Minibinder substitutions against a Nudix hydrolase domain-containing protein

The target was a Nudix hydrolase domain-containing protein from Gammaproteobacteria.

Target sequence: MSPPFDPFERLPRALHPLDQPPSGPGWNHAELADLLPLDVPLRLAAVLVALVQRPAGPRVLLTRRTEALRLHAGQVSFPGGRIEASDTDPVAAALREAQEEVGLASSHSSPLGYLDPFVTITGFHVYPVVATVGDDYQPVVDPSEVAEAFEVPLGFLLDPANVHELEVDWQGRRRRLLEYRYEGHRIWGATAAMLVNFRQRLEQAA

Starting binder: SEEEIKRMRSEYETLLDIVKEYKRSGNRVSPSTKEKLLELITENKFDLFMMDWMTDKEIGELLMFLYEQVKTALIKAIEAQ

The predicted pose of the binder on its target:
């Protein structure tokens, strides 16, 4: 599953620079505008889109969250969390959370830049931070937060045939459900949307 | 449509029941309140991303926000008939 282009060649053009974190409305803002009051302050969060450089090609690190309630399977998401007052920037927040959740030492990560921001219905403004990680990384999960860490080939995620779209209605609005399925994992919602944004930015960076 | 309004009314009534329990408890987010909110969000395919980052106070604020949004949308749909 190789992409039609070398994603690493395009990364510098596909990402917002580290010293200019993107501002303004999230990539999905128009889909949520009726659901979120414009004057409510959003909580800031960051996630790490870690590209682990494995011999067969880069793989994206994902987690299955520890299930707190019986009503749903643990959500698949990037490592990440709230930006705290002690974090100097969203990169610092993403790296701090990845170290805690999946044992990724910040000294072994090379941040590259940001994807577009994403806004959740739960009121978070999310900065997706893209970084590379060396092949020597071995995950060590914190089981209180993460049930499983796994990796998905970037080439799989960059193939548009692997993302599936369903239309659903809620409160008279049509919404798209985006989903990848990889080796028994269901990757959907905000995580799938951010991965689609990543693909689109790489495609546009020709 | 009448079917759309019927569904919206059902969603409103579900949220209203949850809000009544929440208020009766003194604005406490019980495990039952969390499960009912998550079920509603899941049934409507809302993104559950970041729910486990929220405090109980923030979950209560989300409940009240969704209740007001659903209530407002229902009223607007009825008035548009």
């Amino acid at each position: 599953m190789s992409p039609p282009f070398d994603p690493f060649e395009r990364l510098p053009r596909a990402l917002h620079p580290l010293d200019q974190p993107p501002s303004g409305p999230g990539w999905n803002h128009a889909e949520l505008a009726d659901l979120l009051p414009l004057d409510v302050p959003l909580r800031l969060a960051a996630v790490l889109v870690a590209l682990v450089q494995r011999p067969a090609g880069p793989r994206v690190l994902l987690t299955r969250r520890t299930e707190a309630l019986r009503l749903h399977a643990g959500q698949v998401s990037f490592p990440g969390g709230r930006i705290e007052a002690s974090d100097t920037d969203p990169v610092a927040a993403a790296l701090r959370e990845a170290q805690e959740e999946v044992g990724l030492a910040s000294s072994h990560s090379s941040p590259l830049g940001y994807l577009d921001p994403f806004v959740t219905i739960t009121g978070f403004h999310v900065y997706p931070v893209v970084a590379t990680v060396g092949d020597d990384y071995q995950p060590v999960v914190d089981p209180s937060e993460v049930a499983e860490a796994f990796e998905v080939p970037l080439g799989f995620l960059l193939d548009p045939a692997n993302v599936h779209e369903l239309e659903v209605d809620w409160q008279g609005r049509r919404r798209r459900l985006l989903e990848y399925r990889y080796e028994g994992h269901r990757i959907w919602g905000a995580t799938a949307a951010m991965l689609v944004n990543f693909r689109q930015r790489l495609e546009q960076a020709a | 449509s009448e079917e759309e309004i019927k569904r919206m009314r059902s969603e409103y009534e579900t949220l209203l029941d949850i809000v009544k329990e929440y208020k009766r408890s003194g604005n406490r987010v019980s495990p039952s309140t969390k499960e009912k909110l998550l079920e509603l969000i899941t049934e409507n395919k809302f993104d559950l991303f970041m729910m486990d980052w929220m405090t109980d106070k923030e979950i209560g604020e989300l409940l009240m926000f969704l209740y007001e949004q659903v209530k407002t949308a229902l009223i607007k749909a009825i008035e548009a008939q």

Every structure and binding effect described here was predicted by computation, not measured.

1. R7I and E35Q. In the starting binder, Arg7 of helix 1 grazed target Asp169, and Glu35 of helix 2 rested against target Leu69 and Leu71. Predicted binding after the pair: unchanged, tentatively. Ile7 stayed at the fringe of Asp169, while Gln35 only brushed target Leu69, Arg70 and Leu71, suggesting that close packing there mattered little. The starting design remained the incumbent.

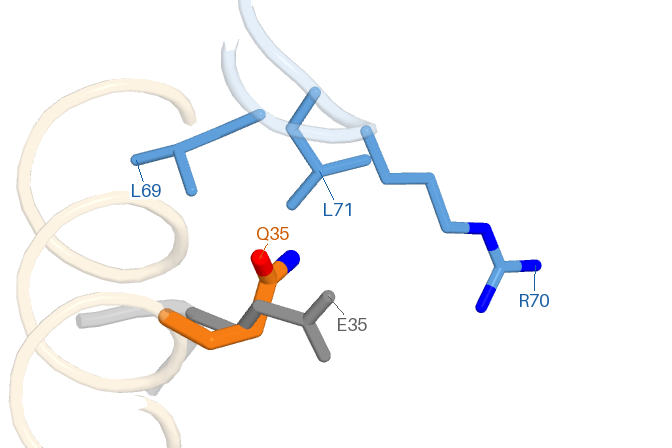
E35Q, with the old side chain in gray, the new one in orange, and target Leu69, Arg70 and Leu71 in blue. In every panel, a dashed line is a polar contact in that particular model; the text goes by what most predictions agree on, which may be fewer bonds.

2. D47I and L48H. In the binder loop between helices 2 and 3, Asp47 lay against target Gly189 and Ala190, hydrogen-bonding to the latter's backbone, and Leu48 touched target His72. Set against the incumbent, this candidate was predicted to be a far weaker binder and was dropped. No reliable bound arrangement emerged. An isoleucine side chain cannot make the aspartate's hydrogen bond, a plausible cause, although the two substitutions were not separated.

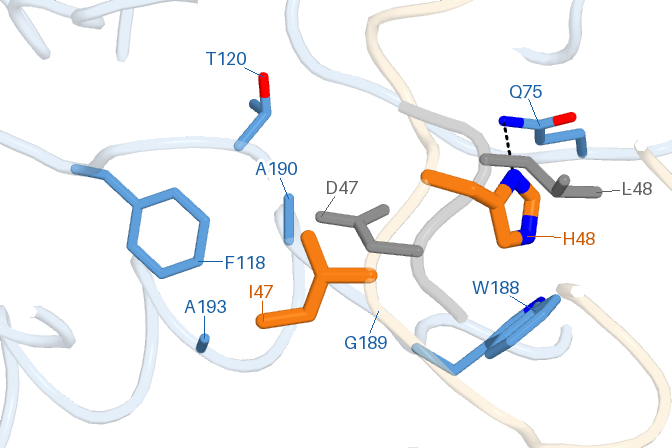
D47I and L48H, with target residues including Gln75, Trp188, Gly189 and Ala190.

3. D52A. Binder Asp52, in the same loop, formed a salt bridge with target Arg65. According to the model, D52A likely diminished binding greatly, so Asp52 stayed. The candidate could not be placed on the target with confidence. Alanine removed the charge, but may also have disturbed the loop's shape, which aspartates often support.

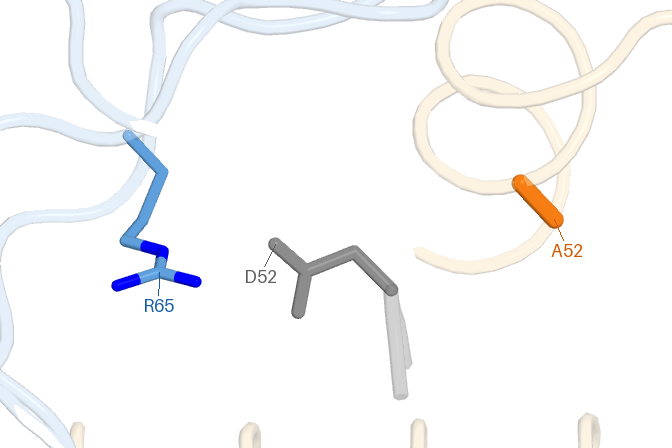
D52A laid onto the earlier design's pose, beside target Arg65.

4. M50N. Met50 of the binder loop sat against target Thr120, Phe124 and Val126. Computed binding after M50N: about the same, and the incumbent stood. Asn50 made no lasting contact with the target, so the methionine's hydrophobic packing appeared dispensable.

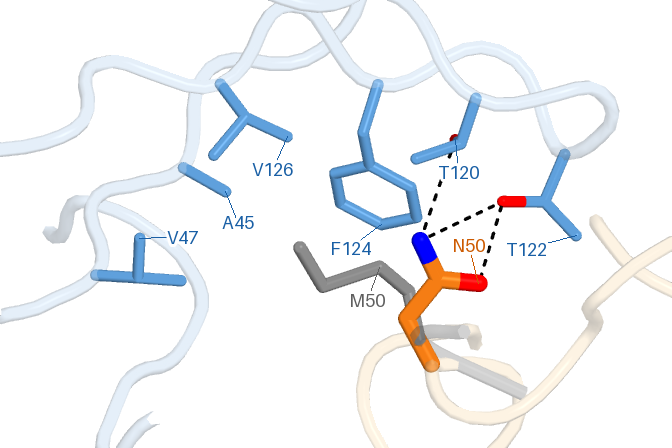
M50N, with target Thr120, Thr122, Phe124 and Val126.

5. L38K and V70A. Binder Leu38, in helix 2, contacted target Leu69 and His72, while Val70, in helix 3, contacted target Trp170 and Gln171. The candidate was modelled as a stronger binder than the incumbent and replaced it. Lys38 only skimmed Leu69, and Ala70 kept Gln171 alone. These reduced contacts did not explain the gain. The salt bridge from binder Asp52 to target Arg65 also disappeared, which suggested that Asp52 mattered for something beyond that pairing.

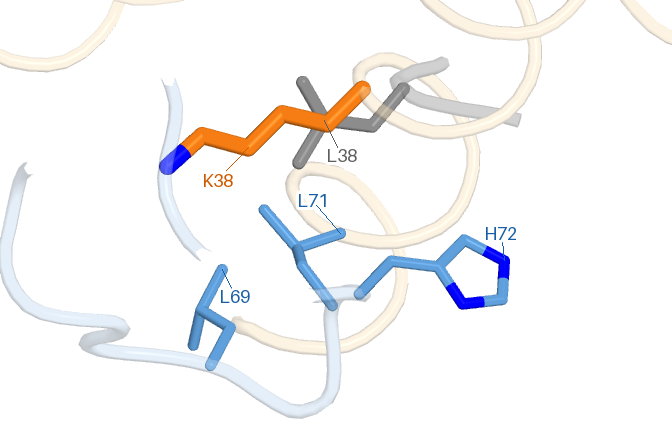
L38K, with target Leu69, Leu71 and His72.

6. F65R. Phe65, in binder helix 3, lay across target loop residues Leu35, Leu36 and Pro37. The model indicated that F65R likely enhanced binding, and it was carried forward. Arg65 retained the Pro37 contact and hydrogen-bonded to the backbone of target Leu35 and Ile121, while binder Gln69 gained its own bond to the Leu35 backbone. Despite its hydrophobic side chains, this patch apparently rewarded a long donor able to reach its carbonyl oxygens.

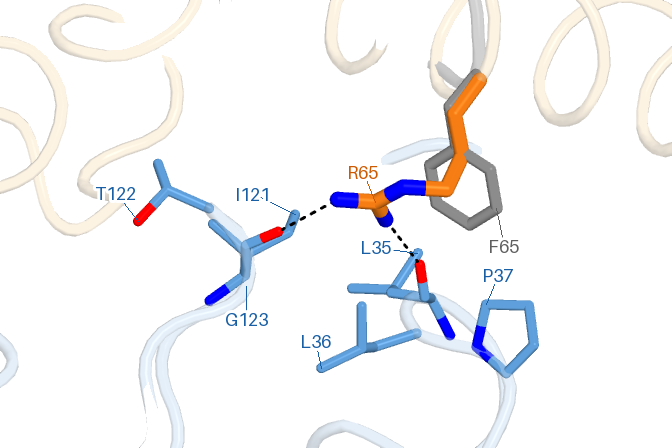
F65R, with target Leu35, Leu36, Pro37 and Ile121.

7. E39D and K45I. Glu39, in binder helix 2, scarcely reached target His72. Binder loop residue Lys45 leaned on target Val168, Leu177 and Trp188, near the like charge of target Arg186. Expected binding after both: unchanged, and neither was kept. Asp39 met His72 with a hydrogen bond. Ile45 moved to target Ile121 and Trp170, which binder Phe46 gave up for Leu177 and Trp188. The neighbors had effectively traded partners, perhaps with little net benefit.

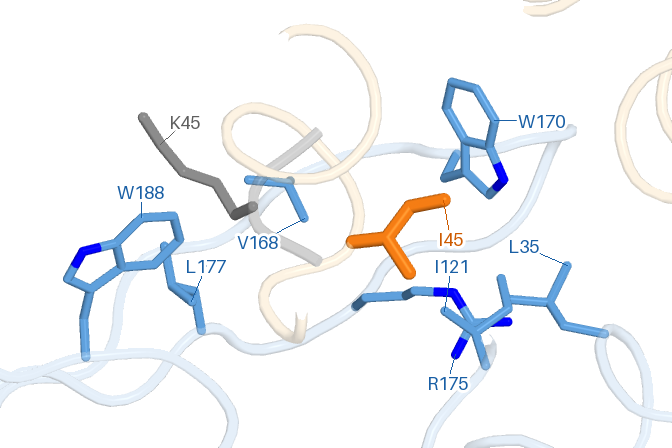
K45I, with target Ile121, Val168, Trp170, Leu177 and Trp188.

8. R65H. Binder Arg65 linked the backbones of target Leu35 and Ile121 and touched target Pro37. Set against the incumbent, the histidine candidate was a weaker predicted binder, so arginine stayed. His65 kept the Leu35 bond and rested on target Leu36 and Pro37, but missed Ile121. The shorter side chain probably could not span both backbone sites, and a salt bridge gained between binder Glu61 and target Arg43 did not make up the difference.

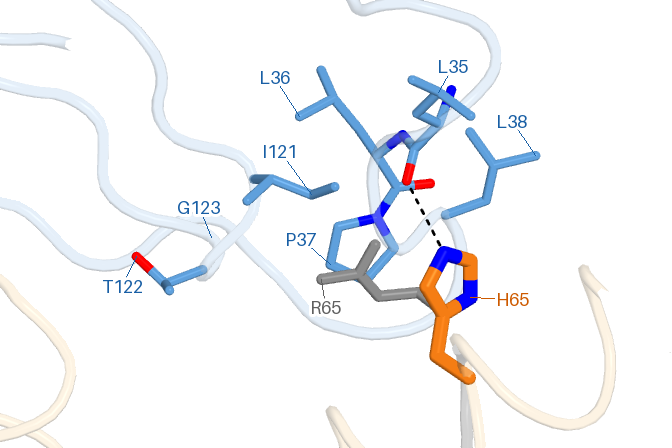
R65H, with target Leu35, Leu36, Pro37 and Ile121.

9. L48T. In the incumbent's loop, Leu48 hydrogen-bonded through its backbone to target Gln75. By the model's account, L48T likely had no effect on binding, and it was not adopted. Thr48 made the same bond, and binder Asp47 gained contact with Gln75. An interaction made by the main chain presumably depended little on this side-chain exchange.

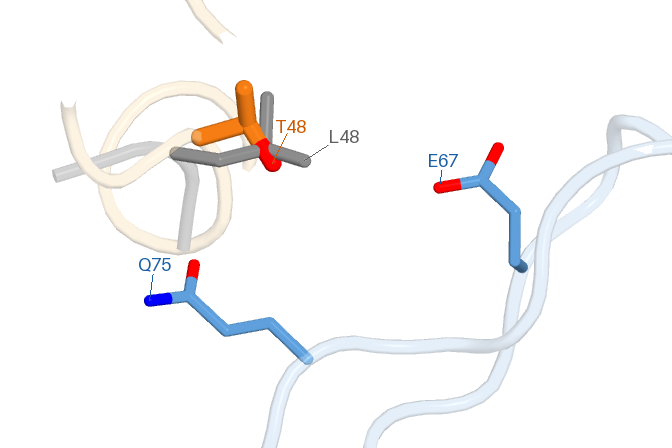
L48T, with target Glu67 and Gln75.

10. T42Q. Thr42, in binder helix 2, made only glancing contact with target His72. Predicted binding after T42Q: unchanged, leaving the incumbent in place. The longer Gln42 settled against His72 and hydrogen-bonded to it. The cost of ordering and desolvating a flexible amide may have cancelled that gain.

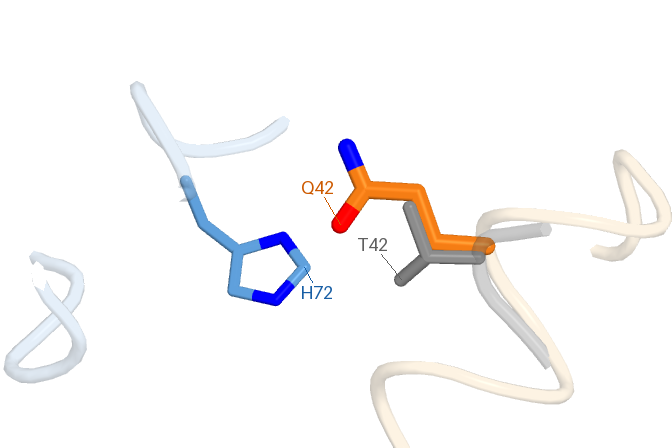
T42Q, with target His72.

11. I41L. Ile41, also in binder helix 2, had no persistent target contact. The candidate was computed to be a stronger binder and became the incumbent. Leu41 had no persistent contact either, so the interface offered no direct explanation. Leucine generally favors helices more than beta-branched isoleucine does, and it may have steadied the binder just ahead of the loop.

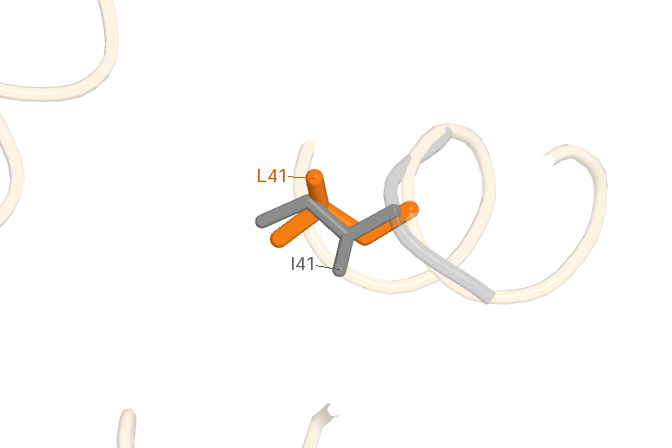
I41L, with no target residue close enough to be drawn.

12. E11R and F46L. Glu11, in binder helix 1, touched target Trp170 and hydrogen-bonded to the backbone of target Gln171. Binder loop residue Phe46 nestled among target Ile121, Trp170 and Arg175. In the model, the pair likely diminished binding, and it was set aside. Arg11 kept Trp170 but exchanged the Gln171 bond for a salt bridge to target Asp169 and a bond to that residue's backbone. Leu46 kept Ile121 and Trp170 but lost Arg175. Removing an aromatic ring beside an arginine could have been costly, though either substitution might have been responsible.

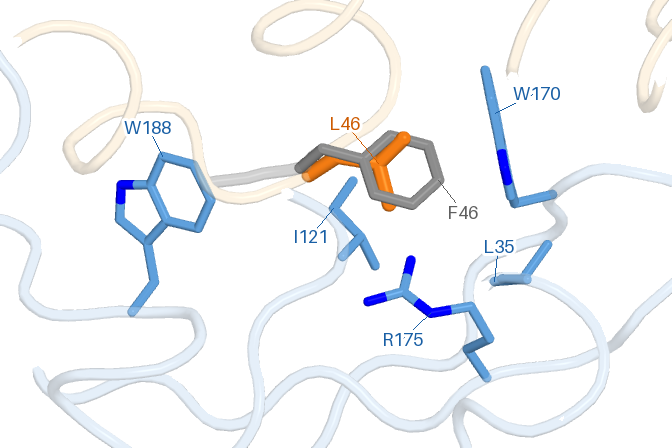
F46L, with target Ile121, Trp170 and Arg175.

13. K45G and M50D. In the binder loop, Lys45 contacted target Val168 and Leu177, close to positively charged target Arg186, while Met50 contacted target Thr120 and Phe124. Predicted binding after the pair: improved, and both entered the incumbent. The Gly45 backbone hydrogen-bonded to target Arg175. Asp50 bonded to target Thr120 and Thr122 while staying against Phe124, and binder Leu41 now reached target Trp170, although the loop's contacts with target Gln75 were lost. Relief of charge repulsion, glycine's backbone freedom and a carboxylate suited to the threonines could each have contributed.

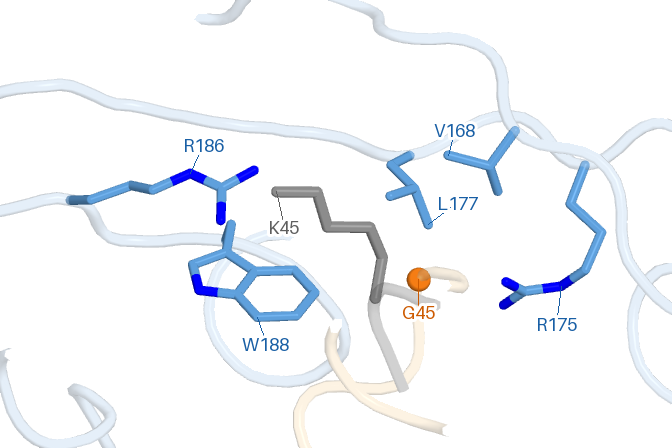
K45G, with target Val168, Arg175, Leu177 and Arg186.

14. M54Y. Met54 of the binder loop rested on target Thr122 and Phe124. Set against the incumbent, this candidate was a far weaker binder in the prediction and was discarded. Tyr54 kept both contacts and added hydrogen bonds to Thr122 and to the target backbone at Thr122 and Gly123, while binder Asp50 lost its packing against Thr122. The rigid ring may have crowded that neighbor, but the contacts did not account for so large a loss.

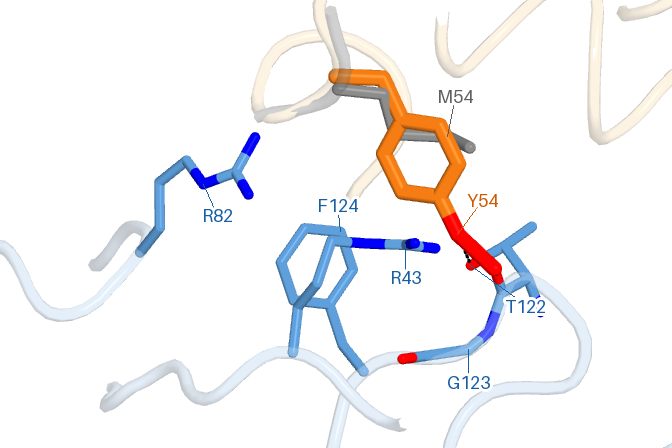
M54Y, with target Thr122, Gly123 and Phe124.

15. E11Y and D50S. Binder Glu11 engaged target Trp170 and the Gln171 backbone, and binder Asp50 bonded to target Thr120 and Thr122. The model suggested that the pair likely weakened binding, so the incumbent held. Tyr11 lay against Trp170 and Gln171 without the hydrogen bond. Ser50 still touched target Thr120 and Phe124 but bonded only to Thr122. Binder Leu40 and Leu41 left Trp170, while binder Asp52 regained its salt bridge to target Arg65. The thinner hydrogen bonding was a plausible cause, though neither substitution was tested alone.

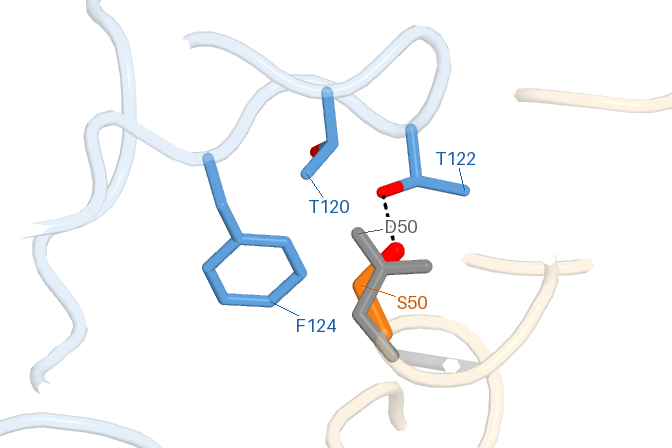
D50S, with target Thr120, Thr122 and Phe124.

16. A70S. Ala70, in binder helix 3, lightly touched target Gln171. Modelled binding after A70S: unchanged, and alanine was retained. Ser70 was just as marginal, although the backbone of binder Leu66 gained a hydrogen bond to Gln171. This edge position seemed indifferent to an added hydroxyl.

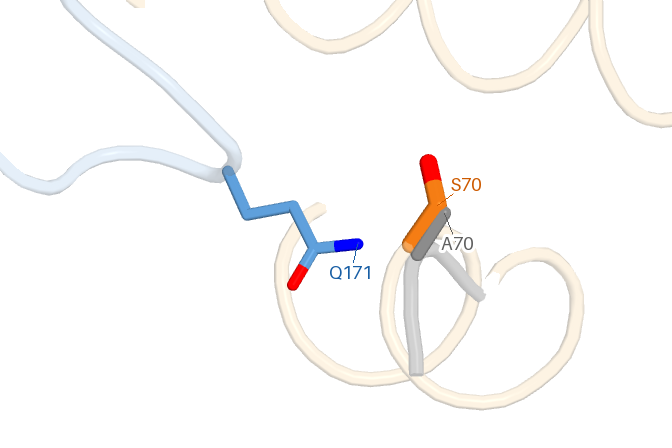
A70S, with target Gln171.

17. R7Y and L66F. Arg7, in binder helix 1, by now formed a salt bridge with target Asp169, and Leu66, in helix 3, grazed target Ile121 and Gln171. The candidate was predicted to be an equivalent binder and did not displace the incumbent. Tyr7 had no stable target contact, whereas Phe66 pressed against target Ile121 and Trp170. Added aromatic packing may have offset the lost charge pair, or both may have mattered little.

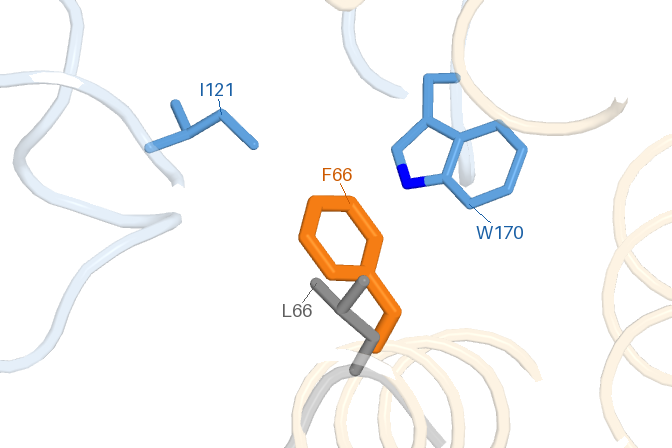
L66F, with target Ile121 and Trp170.

18. E11Y and N44M. Binder Glu11 and Asn44, the latter at the end of helix 2, both touched target Trp170. Glu11 also bonded to the target Gln171 backbone, and the Asn44 backbone to target Arg175. According to the model, the pair likely had no effect on binding, and it was not kept. Tyr11 retained Trp170, and Met44 spread across target Leu35, Trp170 and Arg173, perhaps compensating for the lost hydrogen bonds. Tolerance of Tyr11 here pointed toward D50S as the liability in candidate 15, without proving it.

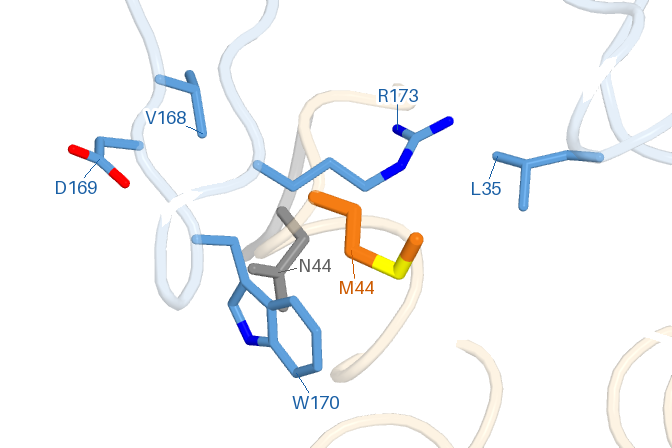
N44M, with target Leu35, Trp170 and Arg173.

The best design overall was candidate 13, which carried L38K, I41L, K45G, M50D, F65R and V70A. It was predicted to bind far better than the start, with a confidently modelled interface.

Final binder: SEEEIKRMRSEYETLLDIVKEYKRSGNRVSPSTKEKLKELLTENGFDLFDMDWMTDKEIGELLMRLYEQAKTALIKAIEAQ

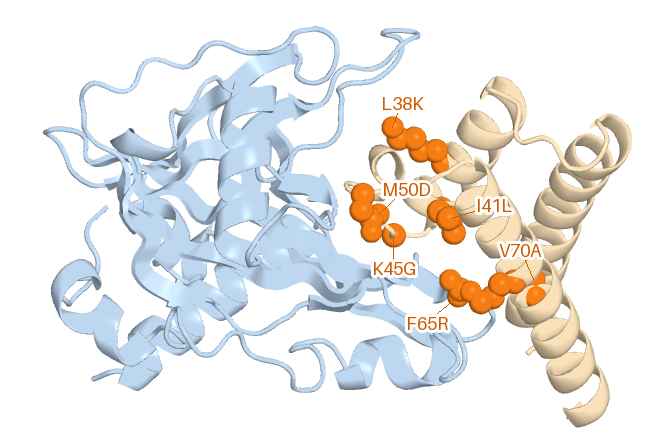
The whole final complex, with the target in pale blue, the binder in pale orange and side chains that differ from the start as orange spheres.

The predictions favored an interface centered on the binder loop. Aromatic side chains supplied much of its packing: Phe46 against target Ile121, Trp170 and Arg175, Phe49 against target Ala190 and Met194, and Trp53 against target Val47, Gly80 and Phe124, although Phe49 and Trp53 were never varied. Short acidic side chains supplied hydrogen bonds, from Asp47 to the target Ala190 backbone and from Asp50 to target Thr120 and Thr122, the latter favored together with glycine at binder position 45.

Outside the loop, the predictions preferred leucine at binder position 41 and a long hydrogen-bond donor, arginine, at 65. Binder Lys38 and Ala70 were favored as a pair, with Lys38 finally forming a salt bridge to target Glu67. Binder Glu11 held the target Gln171 backbone, and the untested Glu58 paired with target Arg43 and Arg82.

The predictions argued most strongly against alanine at binder position 52, tyrosine at 54, and D47I combined with L48H. They also disfavored R65H, E11R with F46L, and E11Y with D50S. Extra hydrogen bonds alone were a poor guide to predicted binding: they brought nothing at binder position 42 and accompanied a large loss at 54.